User: The target is an anti-sigma regulatory factor (Ser/Thr protein kinase) from Actinoplanes: MKPPRSAPPPAHAVELRRWSLTSGDDLHAMRSELTGELSDRRLGDGELGERMTLAATELASNALRHGLPPVQVQLLRTPEDLIIAVSDGDVTGVPQSDGDGGLVAGGRGLLIVGAVADDLCWHADGTVKYVWASFLG

The starting antibody Fv is: VH: QVQLLESGAVLARPGTSVKISCKASGFTITDYAMHWVKQRPGQGLEWIGGNNLKYGTTMYDPKFQGRVTITADTSTSTVFMELSSLRSEDTAVYYCARQSLLYLDYWGQGTLVTVSS VL: DIQMTQSPSSLSASVGDRVTITCKASQDVEFYLSWYQQKPEKAPKSLIYYVDRLEDGVPSRFSGSGSGTDYTLTISSLQPEDFATYYCLQDDSTPWTFGGGTKVEIK

Folding the sequences together gives this model.
Amino acid sequence: MKPPRSAPPPAHAVELRRWSLTSGDDLHAMRSELTGELSDRRLGDGELGERMTLAATELASNALRHGLPPVQVQLLRTPEDLIIAVSDGDVTGVPQSDGDGGLVAGGRGLLIVGAVADDLCWHADGTVKYVWASFLG
Amino acid sequence: QVQLLESGAVLARPGTSVKISCKASGFTITDYAMHWVKQRPGQGLEWIGGNNLKYGTTMYDPKFQGRVTITADTSTSTVFMELSSLRSEDTAVYYCARQSLLYLDYWGQGTLVTVSS
Amino acid sequence: DIQMTQSPSSLSASVGDRVTITCKASQDVEFYLSWYQQKPEKAPKSLIYYVDRLEDGVPSRFSGSGSGTDYTLTISSLQPEDFATYYCLQDDSTPWTFGGGTKVEIK
């Protein structure tokens, strides 16, 4: 599996919502609140909301499990798409999924996100690493 | 439509080998990981191993101690499981199953293997 | 290996009852938890994946919940066709492990 391509989040993206995560309880709450946020704003249909929520859960779980604090999840919007961006303090190393095709745990999250998102990218700026997924809508 | 059709029931003696087939239709077998699951009579489900042909990956439960081999023939869209050095506790139904990204979404009808002296 | 402790191992219930089945994992399985229904002499059938997502065609009386190590399958109003054995599966790490099963019988 190739790593996600390297690109910063679009500079013109507008932040709609942000969550700071420290635990699995925060992850569970974020998943529920994101679902509500998308519904309340009438952004995306049920299928798109399910894809975005799945991607956010996987990226955030990966950051909590393998990254360094602080862990942040952002819902962003451009005129063309919706974006889930997840950041953590681990600015080293390129994000990669395991080459086992989903048979081994711990690397499957990026495979899942790649299957449900329209684009998957990463970027590090010396203090923060972002992994972000876009959804055309 | 997706289907997994397994080979017929087998009666085998201890110490011999059995090779079970699982013929796939309605999808390309190199696009999905394929798994084998054991169920002894009246007992629960036990994962044996899985194979993803696209990545060339095969994993087995160590409990089978190198007695199991999972292979495939893409030209016939068929996955195989060979179990050697058969024992009485290998008497079971053997299911093949396809892995979607998140779960086992399609299952074969099961192959009964009976090991008796 | 991740141990999946499923309870109860069997239960008797009447049509219309609310049924709750639990699986406890020996470590966090990161939402990689699915539920299967098996009727006698049949292959298992997927009901729920990713903890709480219903497979297409599964009645809405089935629901899943949980996180970390503790997971629950709920049938809100048991129907005659729901008498079966139910299994959870973790696929967070190999070897993949099933719960021991819960046989739901008519009272």
């Amino acid at each position: 599996m190739k790593p996600p391509r390297s690109a910063p989040p679009p500079a013109h993206a507008v932040e709609l919502r942000r969550w700071s995560l420290t635990s699995g309880d925060d992850l569970h709450a974020m998943r529920s609140e994101l679902t509500g946020e998308l519904s309340d704003r009438r952004l995306g249909d049920g299928e798109l909301g399910e894809r975005m929520t799945l991607a956010a859960t996987e990226l955030a779980s990966n950051a909590l499990r393998h990254g360094l604090p602080p862990v942040q999840v952002q819902l962003l919007r451009t005129p063309e798409d919706l974006i889930i961006a997840v950041s953590d303090g681990d600015v080293t190393g390129v994000p990669q999924s395991d080459g086992d095709g989903g048979l081994v745990a711990g690397g499957r999250g990026l495979l899942i996100v790649g299957a449900v998102a329209d684009d998957l990218c990463w970027h590090a700026d010396g203090t923060v690493k972002y992994v972000w997924a876009s959804f055309l809508g | 439509q997706v289907q997994l059709l397994e080979s017929g029931a087998v009666l085998a003696r201890p110490g011999t080998s059995v090779k079970i087939s699982c013929k796939a239709s309605g999808f390309t077998i190199t696009d999905y990981a394929m798994h084998w699951v054991k169920q002894r009579p009246g007992q629960g489900l036990e994962w044996i191993g899985g194979n993803n042909l696209k990545y060339g990956t095969t994993m087995y439960d160590p409990k089978f101690q190198g007695r199991v081999t999972i292979t495939a023939d893409t030209s016939t869209s068929t996955v195989f499981m060979e179990l050697s050095s058969l024992r009485s506790e290998d008497t079971a139904v053997y299911y093949c199953a396809r892995q979607s990204l998140l779960y086992l979404d399609y299952w074969g009808q099961g192959t009964l293997v009976t090991v008796s002296s | 290996d991740i141990q999946m402790t499923q309870s109860p191992s069997s239960l008797s219930a009447s049509v219309g009852d609310r049924v709750t089945i639990t699986c406890k994992a020996s470590q966090d399985v990161e939402f990689y938890l699915s539920w299967y229904q098996q009727k006698p002499e049949k292959a298992p059938k997927s009901l729920i994946y990713y903890v709480d997502r219903l497979e297409d065609g599964v009645p809405s009386r089935f629901s899943g919940s949980g996180s970390g190590t503790d997971y629950t399958l709920t049938i809100s109003s048991l129907q005659p066709e729901d008498f079966a054995t139910y299994y959870c599966l973790q696929d967070d790490s190999t070897p993949w492990t099933f719960g021991g099963g819960t046989k739901v019988e008519i009272k």

Where do they meet?

Expert: The site includes helical residues such as Arg31, Glu50, Leu54, Glu58, Arg108 and Ile112, plus a loop spanning Asp100 to Leu103. Binder residues are marked VH or VL, and unmarked ones are the target's. Numbering runs sequentially along each chain. All structures and binding effects here are predictions from modelled interfaces, not measurements.

User: What happens with arginine in place of VH Leu101?

Expert: The design ranks far worse than the parent sequence. This CDR-H3 leucine rests against Ile112, whereas the arginine design has no reliable pose. A charge is probably unwelcome on that hydrophobic surface.

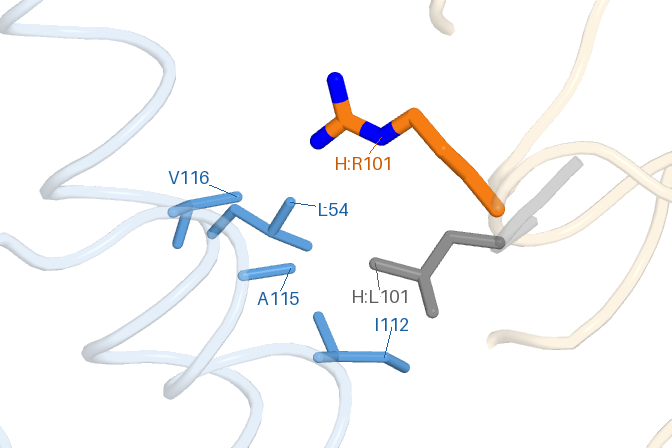
Arginine in place of VH Leu101, overlaid on the parent's pose near Ile112, Ala115 and Val116, with the old side chain gray, the new orange and target residues blue. In every panel, a dashed line is a polar contact in that particular model; the description keeps to bonds found in a majority of the models.

User: And glutamate in place of VH Leu102?

Expert: It also ranks far worse. The leucine lies against Leu54 and Ile112, and glutamate leaves the binder's placement uncertain. Burying a carboxylate between greasy side chains is likely costly.

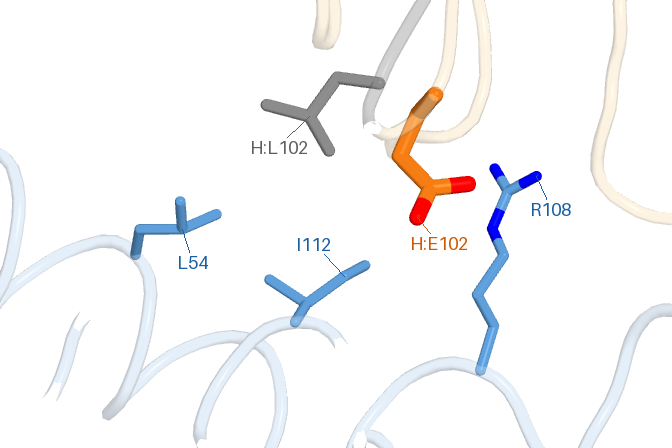
Glutamate in place of VH Leu102, overlaid on the parent's pose near Leu54, Arg108 and Ile112.

User: What about leucine in place of VL Arg53?

Expert: The ranking hardly moves, so the parent sequence stays. This CDR-L2 arginine hydrogen-bonds to the backbone of Glu50 but sits near the similarly charged Arg31. Leucine simply leans on Glu50, so the lost bond may offset the relief from repulsion.

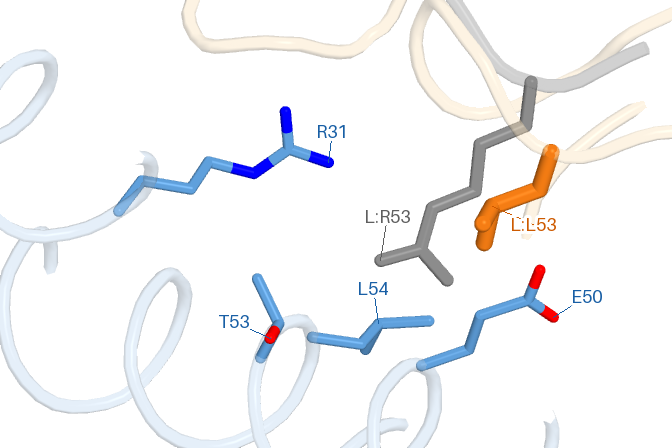
Leucine in place of VL Arg53, with Arg31, Glu50, Thr53 and Leu54.

User: How does aspartate in place of VH Asn52 fare?

Expert: It ranks better and becomes the parent sequence. The CDR-H2 asparagine only grazes Asp100, Gly101 and Leu103, while aspartate settles against Leu103. A closer fit may help, though the contacts show no role for the charge.

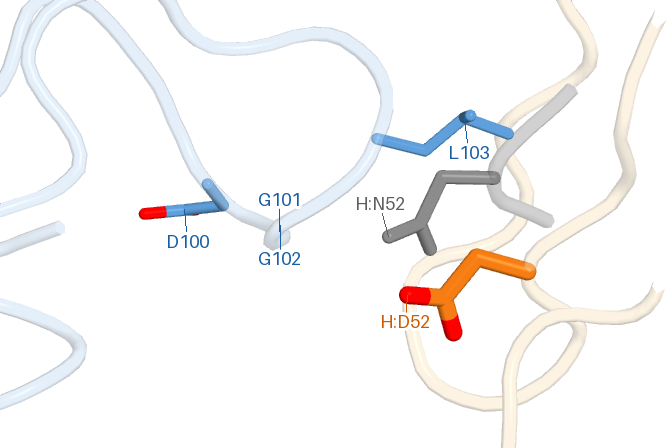
Aspartate in place of VH Asn52, beside the target loop from Asp100 to Leu103.

User: What does phenylalanine in place of VL Tyr50 do?

Expert: That design ranks far lower. The CDR-L2 tyrosine lies across Leu54, Thr57 and Glu58 and hydrogen-bonds to Glu58. Phenylalanine lacks only the hydroxyl, yet no dependable pose emerges, suggesting that this bond anchors the binder.

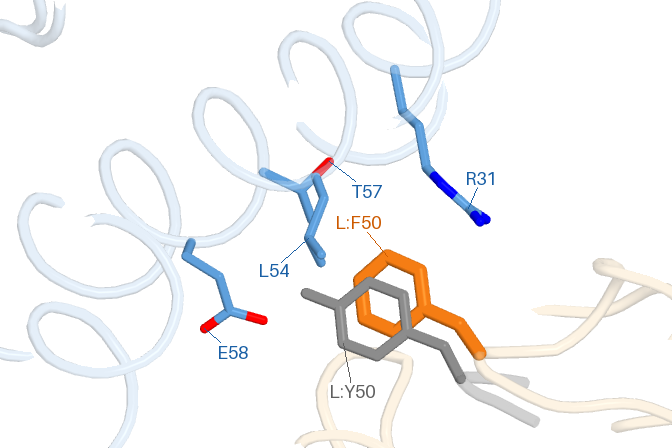
Phenylalanine in place of VL Tyr50, with Arg31, Leu54, Thr57 and Glu58.

User: Suppose we pair glutamate in place of VH Leu101 with methionine in place of VL Phe31?

Expert: Together they rank far worse. In the parent sequence, the leucine touches Ile112 and Ala115, and the CDR-L1 phenylalanine covers Leu27, His28 and Thr57. The new design cannot be placed with confidence. Either change could be responsible, though the glutamate echoes the earlier trouble with charge at VH 101.

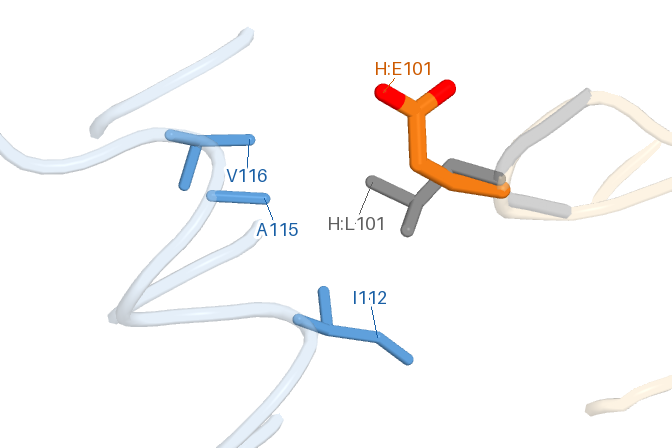
Glutamate in place of VH Leu101, overlaid on the parent's pose near Ile112, Ala115 and Val116.

User: And phenylalanine in place of VL Arg53, with asparagine in place of VL Asp91?

Expert: This pair ranks higher, and both changes carry forward. Phenylalanine gives up the backbone bond to Glu50, removes the repulsion with Arg31, and lies against Glu50 and Thr53. In CDR-L3, asparagine loses the salt bridge to Arg108 but keeps a backbone hydrogen bond with it. VL Tyr50 also gains a backbone bond with Arg31 while losing its packing on Glu58. This design alone cannot apportion the credit.

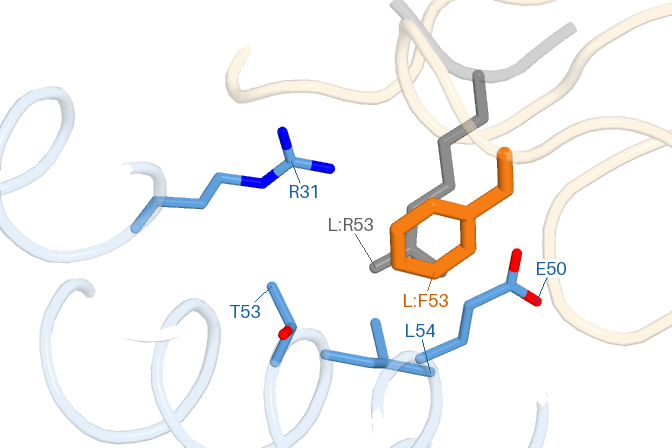
Phenylalanine in place of VL Arg53, with Arg31, Glu50, Thr53 and Leu54.

User: What about asparagine in place of VH Tyr55, plus methionine in place of VH Thr57?

Expert: The result ranks worse. Tyrosine contacts Gly101 and Leu111, while the smaller asparagine merely brushes Gly101 and Gly102. Methionine keeps threonine's contact with Leu103 and adds Asp100 and Gly101. Losing the ring may outweigh that extra reach, but the effects are not separated.

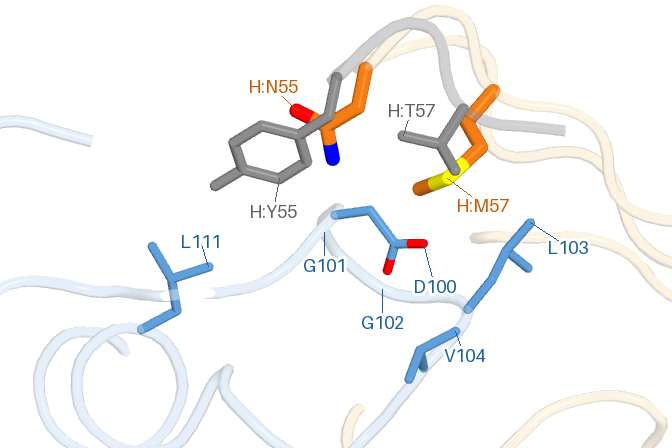
Asparagine in place of VH Tyr55 and methionine in place of VH Thr57, with Asp100 to Val104 and Leu111.

User: How about isoleucine in place of VL Phe31?

Expert: It ranks far lower. The ring spreads over Leu27, His28, Arg31 and Thr57, and with isoleucine the pose becomes unreliable. Hydrophobicity alone seems insufficient here, perhaps because a branched side chain cannot cover the same breadth.

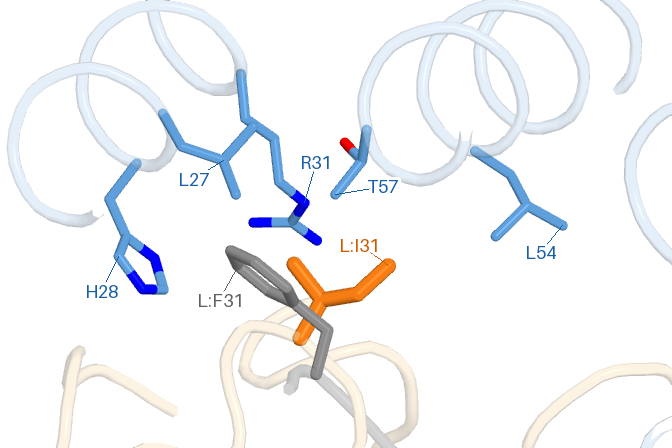
Isoleucine in place of VL Phe31, with Leu27, His28, Arg31, Leu54 and Thr57.

User: What if we put arginine in place of VL Phe53?

Expert: The reversal ranks worse. Arginine still touches Glu50 and regains the backbone bond, but loses Thr53 and brings positive charge back beside Arg31. Since VL Asn91 remains, this shows that phenylalanine has a predicted benefit of its own.

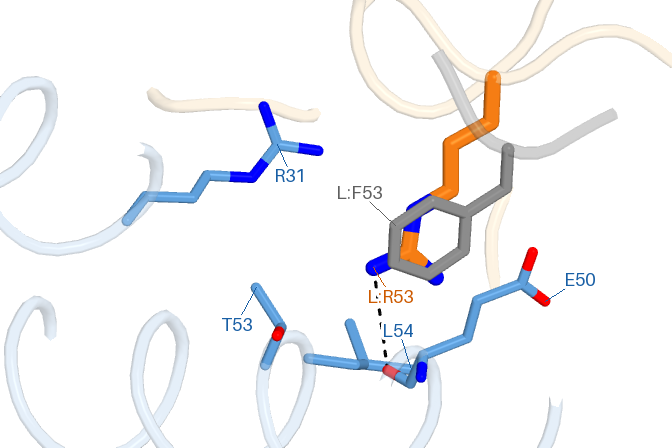
Arginine in place of VL Phe53, with Arg31, Glu50, Thr53 and Leu54.

User: And phenylalanine in place of VH Tyr55?

Expert: It ranks about level with the parent sequence, which is retained. Either ring rests on Gly101 and Leu111, so this hydroxyl appears dispensable. A new bond from VH Thr57 to the Asp100 backbone brings no evident gain.

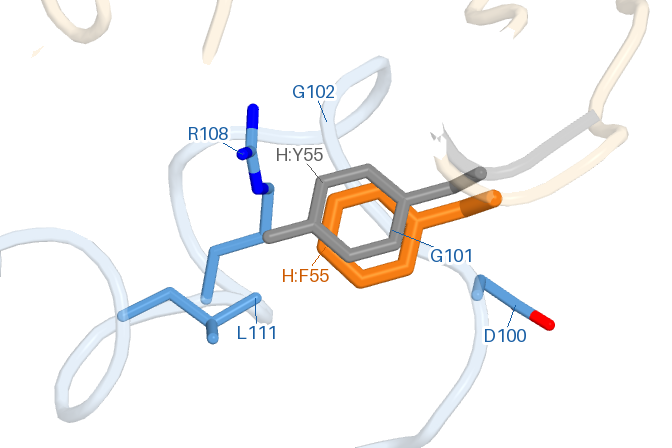
Phenylalanine in place of VH Tyr55, with Asp100, Gly101, Gly102, Arg108 and Leu111.

User: What comes of glutamate in place of VL Tyr50?

Expert: The design ranks far worse. Tyrosine contacts Arg31, Leu54 and Thr57 and hydrogen-bonds to Glu58, whereas glutamate yields no trustworthy pose. Like phenylalanine, it lacks the hydroxyl, and it probably repels Glu58 too.

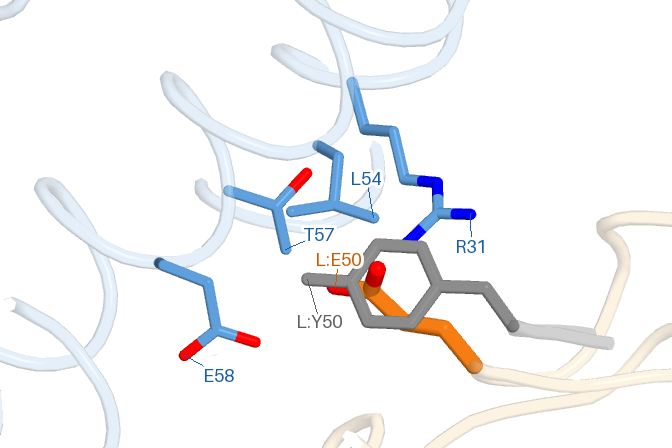
Glutamate in place of VL Tyr50, with Arg31, Leu54, Thr57 and Glu58.

User: How does leucine in place of VL Phe53 compare?

Expert: Leucine ranks far lower. It keeps Glu50 but loses Thr53, as arginine does, suggesting that the ring's reach matters beyond simply removing charge. The contacts do not explain so large a drop, especially as VH Leu102 gains contact with Ile112 and VL Tyr50 with Glu58.

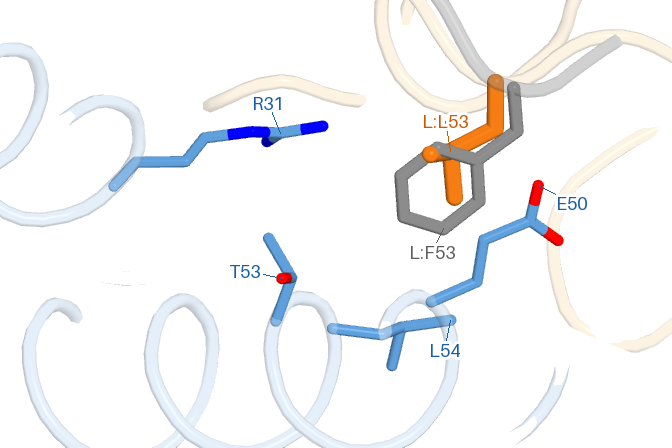
Leucine in place of VL Phe53, with Arg31, Glu50, Thr53 and Leu54.

User: What about tryptophan in place of VL Tyr49?

Expert: This ranks better and is the new parent sequence. The framework tyrosine hydrogen-bonds to Glu50, while tryptophan instead presses against Leu54, plausibly covering that hydrophobic surface better. Other shifts may contribute: VH Leu101 trades Ala115 for Val116, VH Leu102 trades Leu54 for Arg108, and VH Thr57 bonds to the Asp100 backbone. VL Glu30 loses its hydrogen bond to Ser61.

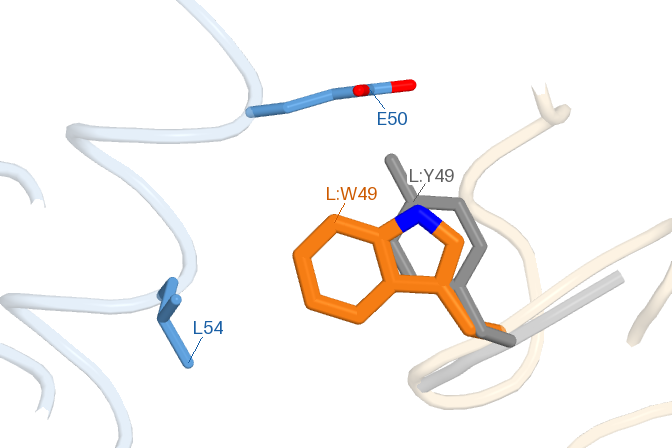
Tryptophan in place of VL Tyr49, with Glu50 and Leu54.

User: And phenylalanine in place of VL Tyr32?

Expert: That ranks lower. The CDR-L1 tyrosine hydrogen-bonds to Glu58 and lies against it and Arg108. Phenylalanine still touches Glu58 but loses the bond and the Arg108 contact, again suggesting that this carboxylate favors hydroxyl partners.

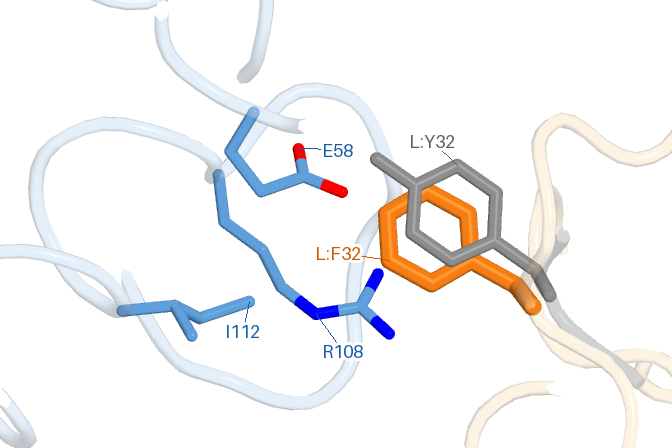
Phenylalanine in place of VL Tyr32, with Glu58, Arg108 and Ile112.

User: What happens with histidine in place of VL Phe31 and glutamate in place of VL Asn91?

Expert: The combination ranks worse. Histidine holds on to Arg31 and Thr57 but loses Leu27 and His28. Glutamate keeps the backbone bond with Arg108 without forming a salt bridge. The smaller ring's reduced coverage is a plausible cause, though neither change is isolated.

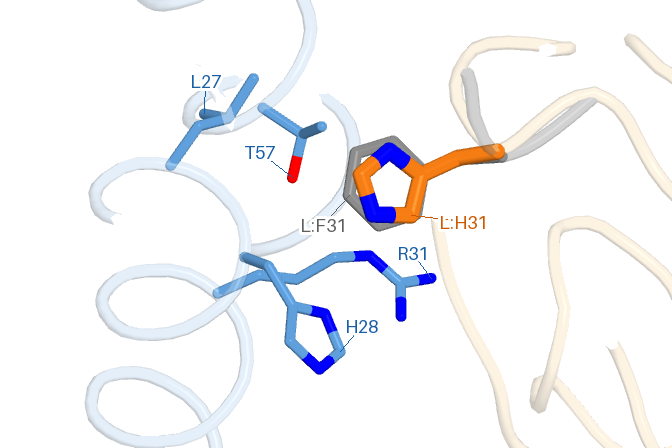
Histidine in place of VL Phe31, with Leu27, His28, Arg31 and Thr57.

User: Which design comes out on top?

Expert: The one carrying VH Asp52 with VL Trp49, Phe53 and Asn91. It ranks far higher than the start, and its predicted interface is confident.

Its sequence is: VH: QVQLLESGAVLARPGTSVKISCKASGFTITDYAMHWVKQRPGQGLEWIGGNDLKYGTTMYDPKFQGRVTITADTSTSTVFMELSSLRSEDTAVYYCARQSLLYLDYWGQGTLVTVSS VL: DIQMTQSPSSLSASVGDRVTITCKASQDVEFYLSWYQQKPEKAPKSLIWYVDFLEDGVPSRFSGSGSGTDYTLTISSLQPEDFATYYCLQNDSTPWTFGGGTKVEIK

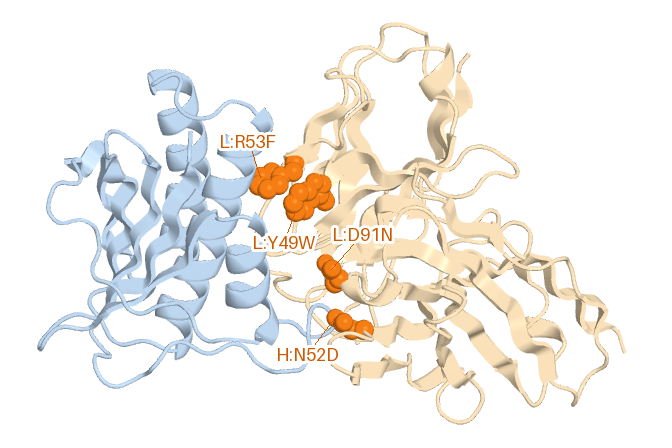
The final complex, with the target pale blue, the binder pale orange and side chains that differ from the start as orange spheres.

User: So what does this target want from a binder?

Expert: The predictions favor broad rings against the helices: VL Phe31 over Leu27, His28, Arg31 and Thr57, VL Phe53 on Glu50 and Thr53, and VL Trp49 on Leu54. They favor tyrosines at VL 50 and 32 to hydrogen-bond with Glu58, especially at 50, and leucines at VH 101 and 102 against Ile112.

By the target's loop, aspartate is preferred to asparagine at VH 52, and either tyrosine or phenylalanine serves at VH 55. VL Asp52 forms a salt bridge with Arg31, though its value is untested, and VL Asn91 has no demonstrated benefit alone.

For predicted binding, avoid charge at VH 101 and 102, isoleucine at VL 31, arginine or leucine at VL 53, and removing the hydroxyls that meet Glu58.